# Side-chain swaps in a minibinder for acylphosphatase

The target is a metazoan acylphosphatase: MAASVRLVSVDYEVFGKVQGVFFRKNTKRTADRLGLVGWVKNEVKSRPGQAALKTVVGQVQGEETKVSIMKKWLRETGSPKSKITDAHFRNESIIDRLEFASFDIRK

The starting binder is a helical protein of 88 residues: MNQEEEAEKRLRLGSELGRRYVERYGGAEKLVKKFEKKMRKLIKKLKKAKDEDVKDELTDQVLNTRLDFSIKIADLRKEKEKELAKNQ

In silico complex, binder last:
């Protein structure tokens, strides 16, 4: 039996020292090398009684195996100067077609 | 954890990935050995480096070498899975 290509979509949020360390640039570089599409941006979240939380968020789509590599990169590797403390993945699903033409850094 | 320790971790994880591939599908021993040799060479350089800019460049090379290995293993796995499906 011929195996079909499974496309996966997942949303992510990465925590730690991930802003001001070229994280988004390296995320795009890695996604492009893996043939993945989607987007990445810096996020700043206000929390009552705590310092603002600075994270990196985005969405990535592509072939299941390559998305798996990207998830591991987002959790464990990041840019050289980053220090990742956690990564959350949400809305992971199988999709019929890619929803983006490329992987882009958003402001 | 310092850059040397992170590089050693990347080598260990990559070697484990390679070992699992060889165990399940066979072949690729030369690819695994080439990856390990390149990583060990980079780690040796990283241990000797004094300049922070040199350390950062070597760390980037470690990360890229590890990623390239993961991509090559994934592509080989895909090829092997197609072969196995064809042969039942």
């Amino acid at each position: 039996m011929a195996a079909s290509v499974r496309l996966v979509s997942v949303d992510y949020e990465v925590f730690g020292k991930v802003q001001g360390v070229f994280f988004r640039k390296n995320t795009k570089r890695t996604a492009d090398r893996l043939g993945l599409v989607g987007w990445v941006k810096n996020e700043v979240k206000s929390r009552p009684g705590q310092a603002a939380l600075k994270t990196v968020v985005g969405q990535v789509q592509g072939e299941e195996t390559k998305v798996s590599i990207m998830k591991k990169w987002l959790r464990e590797t990041g840019s050289p100067k980053s220090k990742i403390t956690d990564a959350h993945f949400r809305n992971e699903s199988i999709i019929d077609r890619l929803e983006f033409a490329s992987f882009d850094i958003r402001k | 954890m310092n850059q040397e320790e992170e590089a050693e971790k990347r080598l260990r994880l990559g070697s484990e990935l390679g070992r699992r591939y060889v165990e399940r599908y066979g072949g690729a021993e030369k690819l695994v050995k080439k990856f390990e040799k390149k990583m060990r060479k980079l780690i040796k350089k990283l241990k000797k480096a004094k300049d922070e800019d040199v350390k950062d460049e070597l760390t980037d090379q470690v990360l890229n070498t590890r990623l390239d290995f993961s991509i090559k293993i994934a592509d080989l796995r895909k090829e092997k899975e197609k072969e196995l499906a064809k042969n039942q």

The target site spans two helical stretches and a loop. Thr30, Leu34, Ile69, Thr77 and the loop's Pro80 offer packing surface, among the charged side chains of Arg29, Arg33, Lys66, Lys72, Glu76 and Lys81. The binder lays helix 3 across this site, while helix 1 reaches target Glu76.

Every structure and outcome here comes from prediction, and nothing was measured. Each trial alters the best design so far, called the template.

## Trial 1: D68E and A85Y

With D68E and A85Y, the variant scores level with the starting design, which remains the template. Binder Glu68 keeps the salt bridge that aspartate makes with target Arg33, so either acid seems to fit. Further along helix 3, Ala85 only grazes target Met1, and tyrosine finds no lasting partner.

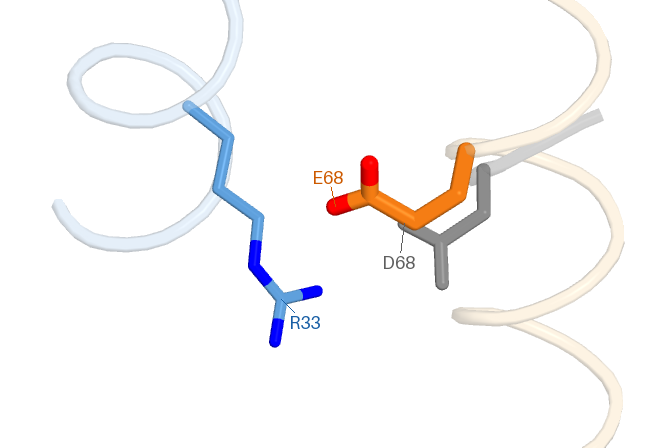
D68E beside target Arg33, with the old side chain gray, the new one orange and the target blue. These views use one predicted model apiece and draw its polar contacts as dashes; the text follows the consensus of the predictions, so the two can differ.

## Trial 2: L13D and L67K

The pair L13D and L67K ranks worse and is dropped. The variant cannot be placed reliably on the target. In the template, binder Leu13 has no steady contact, whereas Leu67 rests against target Thr30. Burying a charge at 67 is a plausible cause, though neither swap is tested alone.

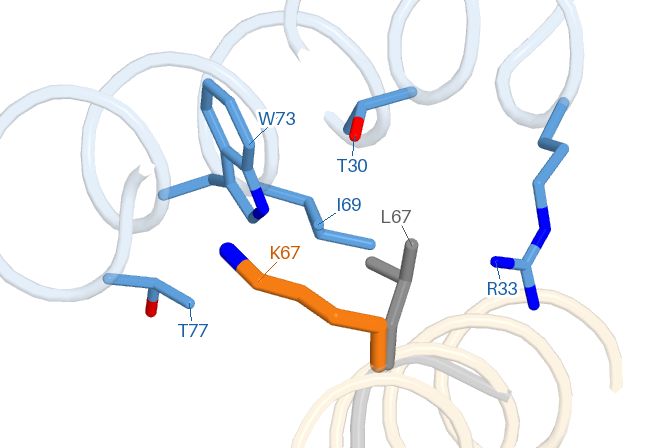
L67K laid onto the template's pose, near target Thr30, Arg33 and Ile69.

## Trial 3: S70Q and K78Y

S70Q and K78Y leave the ranking about the same and are not kept. Binder residue 70 only brushes target Ile69 in either form, and residue 78 trades a glancing contact with target Glu63 for another with Ser4. Both helix 3 positions appear peripheral here.

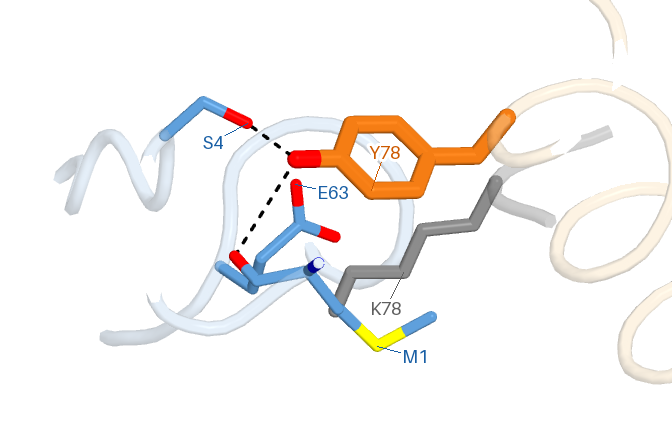
K78Y with target Met1, Ser4 and Glu63.

## Trial 4: R10L and D68E

Combining R10L with D68E scores below the template, which stands. No dependable binding arrangement is predicted. Leucine cannot supply the hydrogen bond from binder Arg10 to the backbone of target Glu76. Since D68E is tolerated in trial 1, suspicion falls on R10L, although the pair does not isolate it.

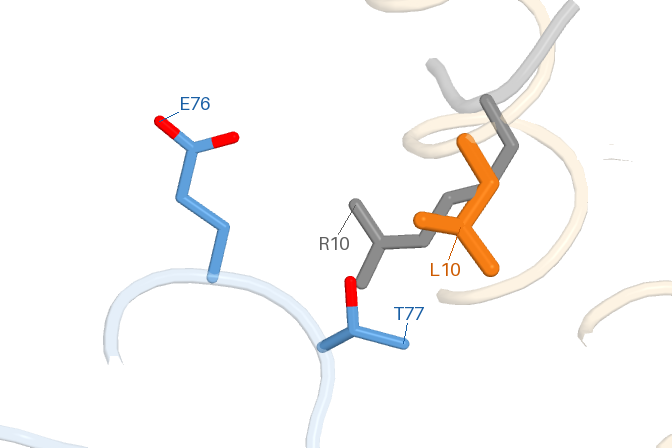
R10L with target Glu76 and Thr77.

## Trial 5: L13E and D60L

The variant carrying L13E and D60L ranks better and becomes the template. On helix 3, Leu60 keeps aspartate's packing against target Pro80 but gives up the salt bridge to Arg29. Binder Glu13 sits near the like charge of target Glu76, and binder Asn64 loses its hydrogen bond to target Arg33. These contacts do not explain the gain.

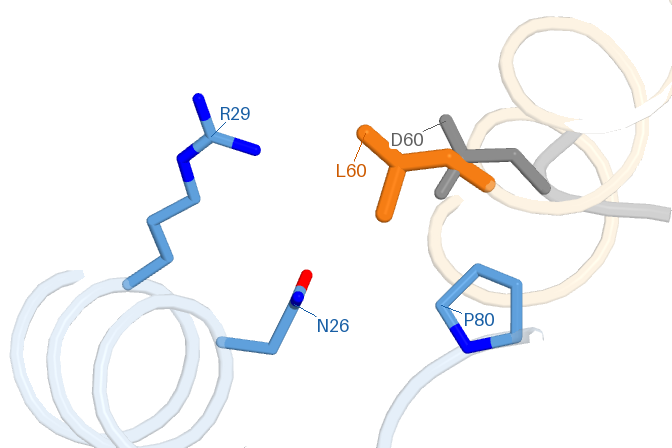
D60L with target Asn26, Arg29 and Pro80.

## Trial 6: L63N

L63N alone scores far above the template and is carried forward. Leu63, on binder helix 3, lies against target Thr77 and Pro80, while asparagine keeps only Thr77. Elsewhere, binder Asp56 now packs against target Pro80 and Lys81, and binder Leu67 reaches target Leu34. A smaller, polar residue beside the target's loop may let the whole helix settle more closely.

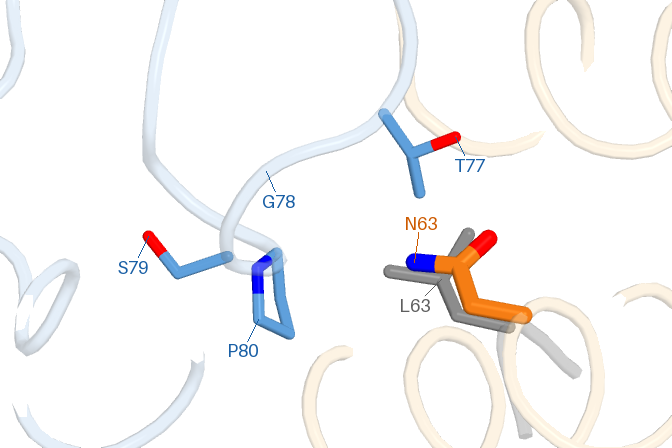
L63N with target Thr77, Gly78, Ser79 and Pro80.

## Trial 7: I71W

I71W ranks far worse and is discarded. Binder Ile71 nestles against target Leu34, but with tryptophan the prediction yields no reliable placement. The large indole ring probably needs more room than this part of the site allows.

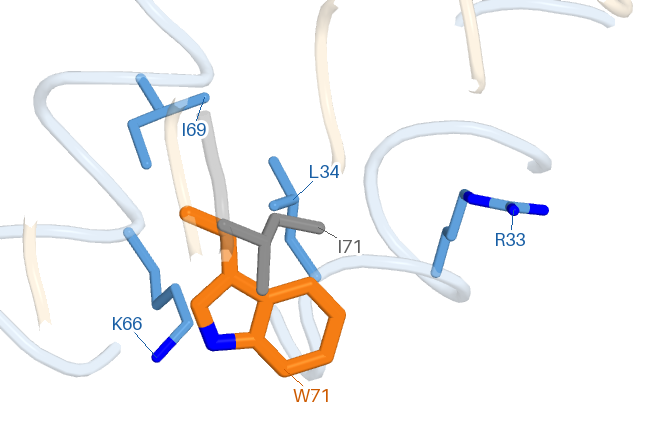
I71W with target Arg33, Leu34, Lys66 and Ile69.

## Trial 8: R10N and K78R

Together, R10N and K78R score below the template, so neither stays. Binder Asn10 loses arginine's hydrogen bond to target Glu76 and its packing against Thr77. Binder Arg78 lies against target Val5, replacing lysine's salt bridge to Glu63, and binder Ser70 leaves target Ile69. New salt bridges from binder Lys9 to target Glu76 and binder Glu13 to target Lys72 apparently do not compensate. Either swap could be responsible.

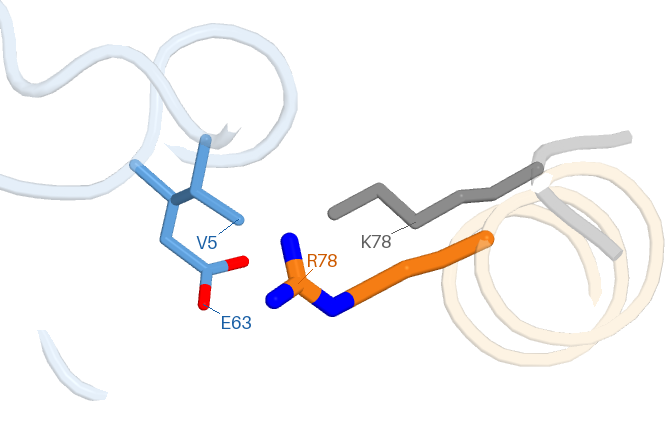
K78R with target Val5 and Glu63.

## Trial 9: L67M and I71E

With L67M and I71E, the design scores far below the template and is set aside. Binder Met67 retains leucine's contacts with target Thr30, Arg33 and Leu34 and adds Ile69. Binder Glu71 abandons target Leu34 for Ile69 and a salt bridge with Lys66, while binder Asp75 loses its own bridge to that lysine. Sacrificing hydrophobic packing merely to exchange salt bridges may be the cost, though methionine could contribute.

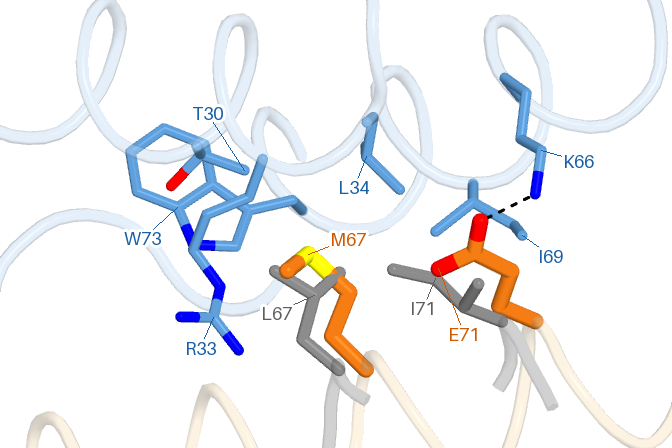
L67M and I71E with target Thr30, Arg33, Leu34, Lys66 and Ile69.

## Trial 10: L60D and N64M

L60D with N64M ranks better, and both swaps enter the template. Binder Leu60 has only faint contacts by now, and the restored aspartate recovers the salt bridge to target Arg29 and packing against Pro80. Binder Met64 lies along target Arg29 as well as Arg33, where asparagine meets only Arg33. Its flexible, nonpolar chain plausibly suits the arginines' hydrocarbon stems. Binder Glu13 also gains a salt bridge to target Lys72. The credit cannot be divided between the swaps.

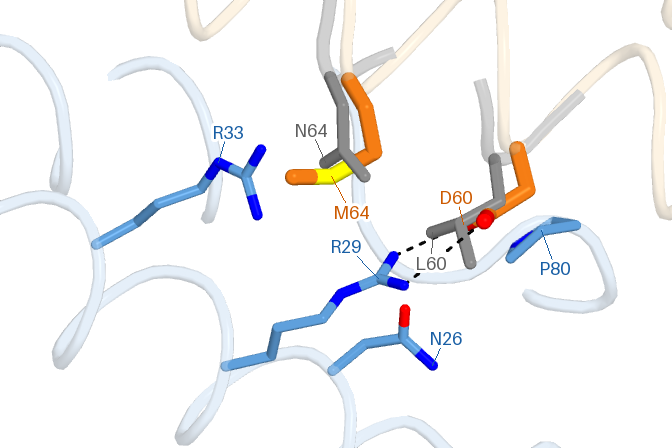
L60D and N64M with target Asn26, Arg29, Arg33 and Pro80.

## Trial 11: R10E and V32I

The R10E and V32I variant roughly ties with the template and is not adopted. Binder Glu10 loses the hydrogen bond to target Glu76 and only skims Thr77, while residue 32 on helix 2 has no steady contact either way. That hydrogen bond thus seems dispensable here, and its loss is an incomplete explanation for trials 4 and 8.

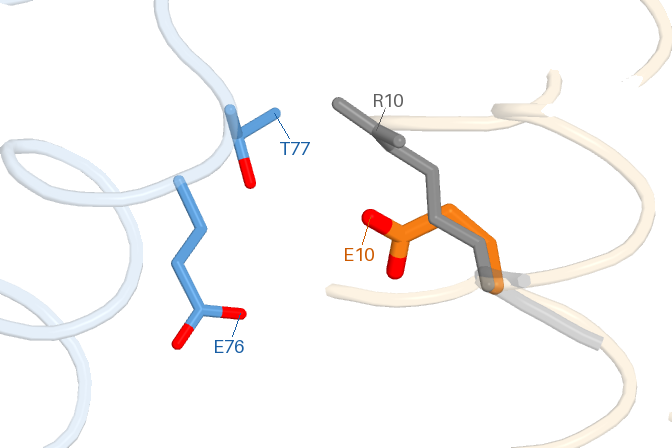
R10E with target Glu76 and Thr77.

## Trial 12: E13D and I71L

E13D and I71L make little difference to the ranking, and the template stands. Binder Asp13, like glutamate, pairs with target Lys72 close to Glu76. Binder Leu71 keeps target Leu34 while exchanging Arg33 for Lys66. Read with trials 7 and 9, this suggests that position 71 suits a medium-sized aliphatic residue.

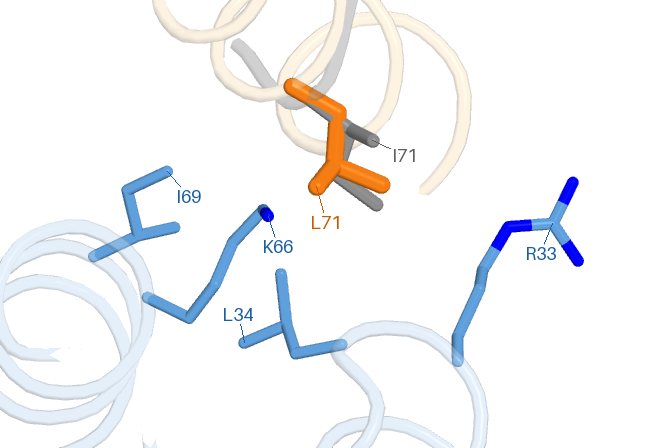
I71L with target Arg33, Leu34, Lys66 and Ile69.

## Trial 13: M64E

The single swap M64E ranks worse, so methionine stays. Binder Glu64 still lies against target Arg29 and Arg33 and even adds salt bridges to them. Those arginines already pair with binder Asp60 and Asp68, so another carboxylate may not repay the cost of shedding its water.

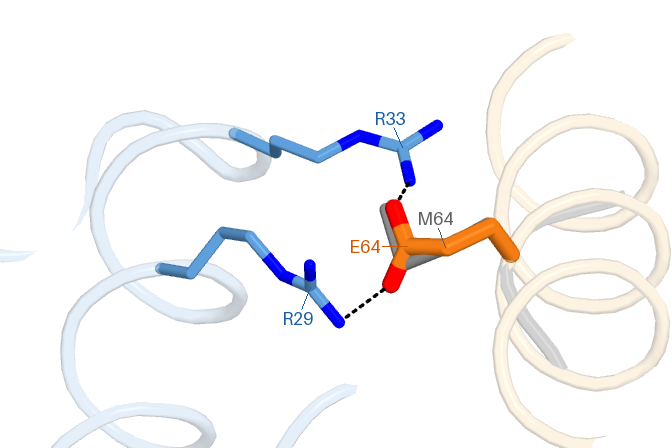
M64E with target Arg29 and Arg33.

## Trial 14: M64Y

M64Y scores below the template and is not kept. Binder Tyr64 preserves the packing against target Arg29 and Arg33 and adds a hydrogen bond to Thr30, but binder Asp60 loses its packing against target Pro80. The rigid ring may fit less easily than methionine and disturb its neighbours.

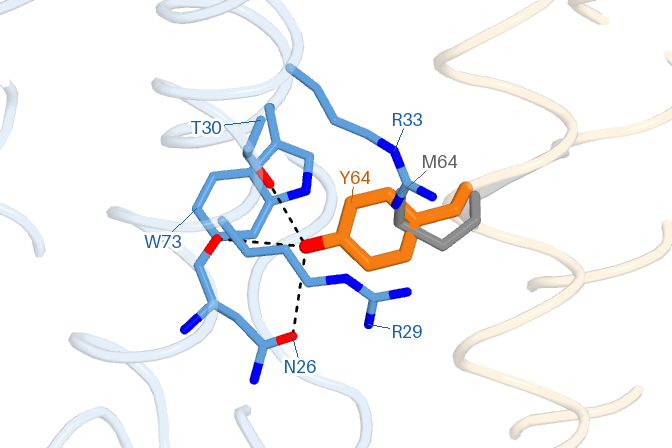
M64Y with target Arg29, Thr30 and Arg33.

## Trial 15: E13V

After E13V, the ranking is essentially unchanged, and the template keeps glutamate. Valine on binder helix 1 removes both the salt bridge with target Lys72 and the like-charge encounter with Glu76. The attraction and repulsion may roughly cancel.

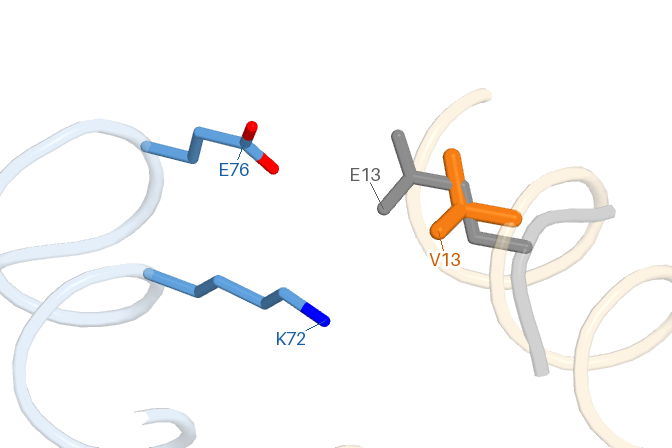
E13V with target Lys72 and Glu76.

## Trial 16: D56V

D56V scores on a par with the template and does not replace it. Binder Asp56 touches target Lys81 and forms a salt bridge with it, whereas valine rests against both Pro80 and Lys81. Added nonpolar contact with the loop may offset the lost charge pair.

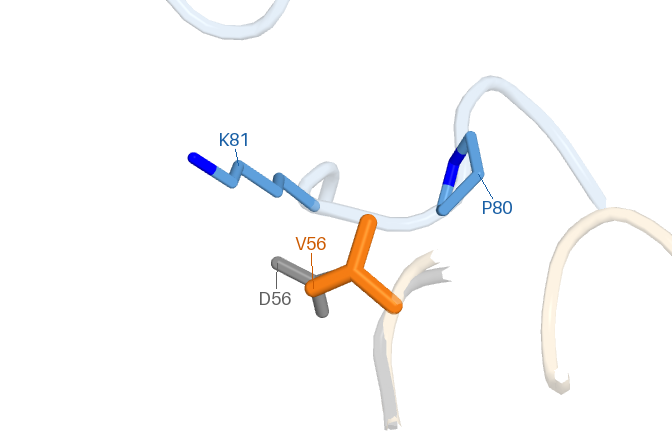
D56V with target Pro80 and Lys81.

## Trial 17: D68Y

With D68Y, the design ranks far worse, and aspartate is retained. Binder Tyr68 packs against target Arg33 and hydrogen-bonds to it, but the salt bridge is gone, and binder Asp60 slips off target Pro80. Given that glutamate is tolerated in trial 1, negative charge probably matters here, though the ring's bulk may also hurt.

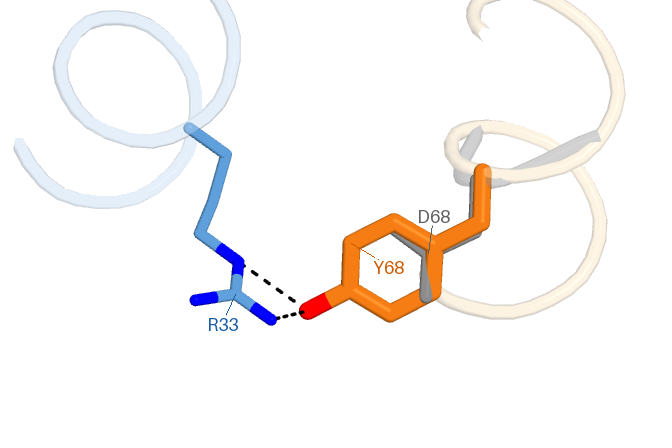
D68Y with target Arg33.

## Trial 18: D56Y and K78R

D56Y and K78R rank about even with the template, which is unchanged. Like valine, binder Tyr56 trades the salt bridge for packing across target Pro80 and Lys81. Binder residue 78 merely shifts a faint contact from target Glu63 to Val5. Both positions seem permissive in this template.

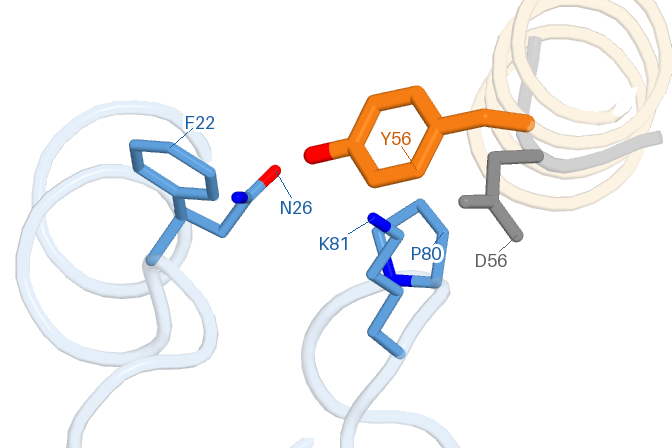
D56Y with target Phe22, Asn26, Pro80 and Lys81.

## The design with L13E, L63N and N64M

The best design overall is the template from trial 10: MNQEEEAEKRLREGSELGRRYVERYGGAEKLVKKFEKKMRKLIKKLKKAKDEDVKDELTDQVNMTRLDFSIKIADLRKEKEKELAKNQ

It ranks far better than the start, and its interface is predicted with confidence. It carries L13E, L63N and N64M, with position 60 back at aspartate.

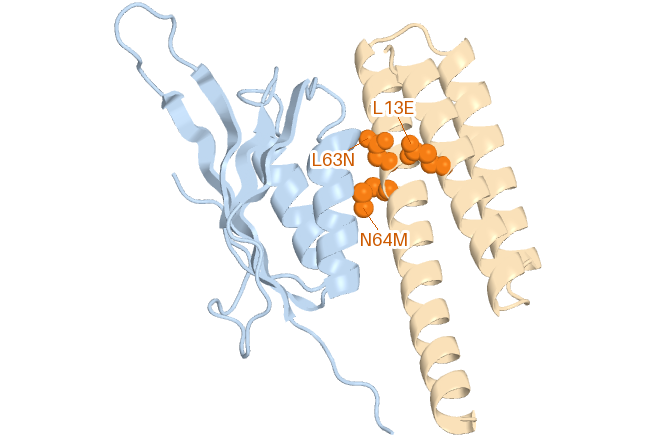
The final complex, with the target pale blue, the binder pale orange and the side chains changed by L13E, L63N and N64M as orange spheres.

## What this target wants from a binder

The predictions favor a helix with compact packing residues flanked by acids. At binder position 63, beside target Thr77, asparagine is strongly preferred to leucine. At 64, flexible methionine against target Arg29 and Arg33 outranks glutamate and tyrosine. Binder Leu67 and an isoleucine or leucine at 71 cover target Thr30 and Leu34.

Around this core, binder Asp60, Asp68 and Asp75 pair with target Arg29, Arg33 and Lys66 respectively, and the case for an acid is strongest at 68. Binder positions 13 and 56 accept varied side chains, while the evidence at 10 is mixed.

The predictions disfavor the aromatic rings tried at binder positions 64, 68 and 71, a negative charge at 64 and, less certainly, charges at 67 and 71. An added salt bridge or hydrogen bond does not ensure stronger predicted binding, so each swap is best judged by how the whole helix fits.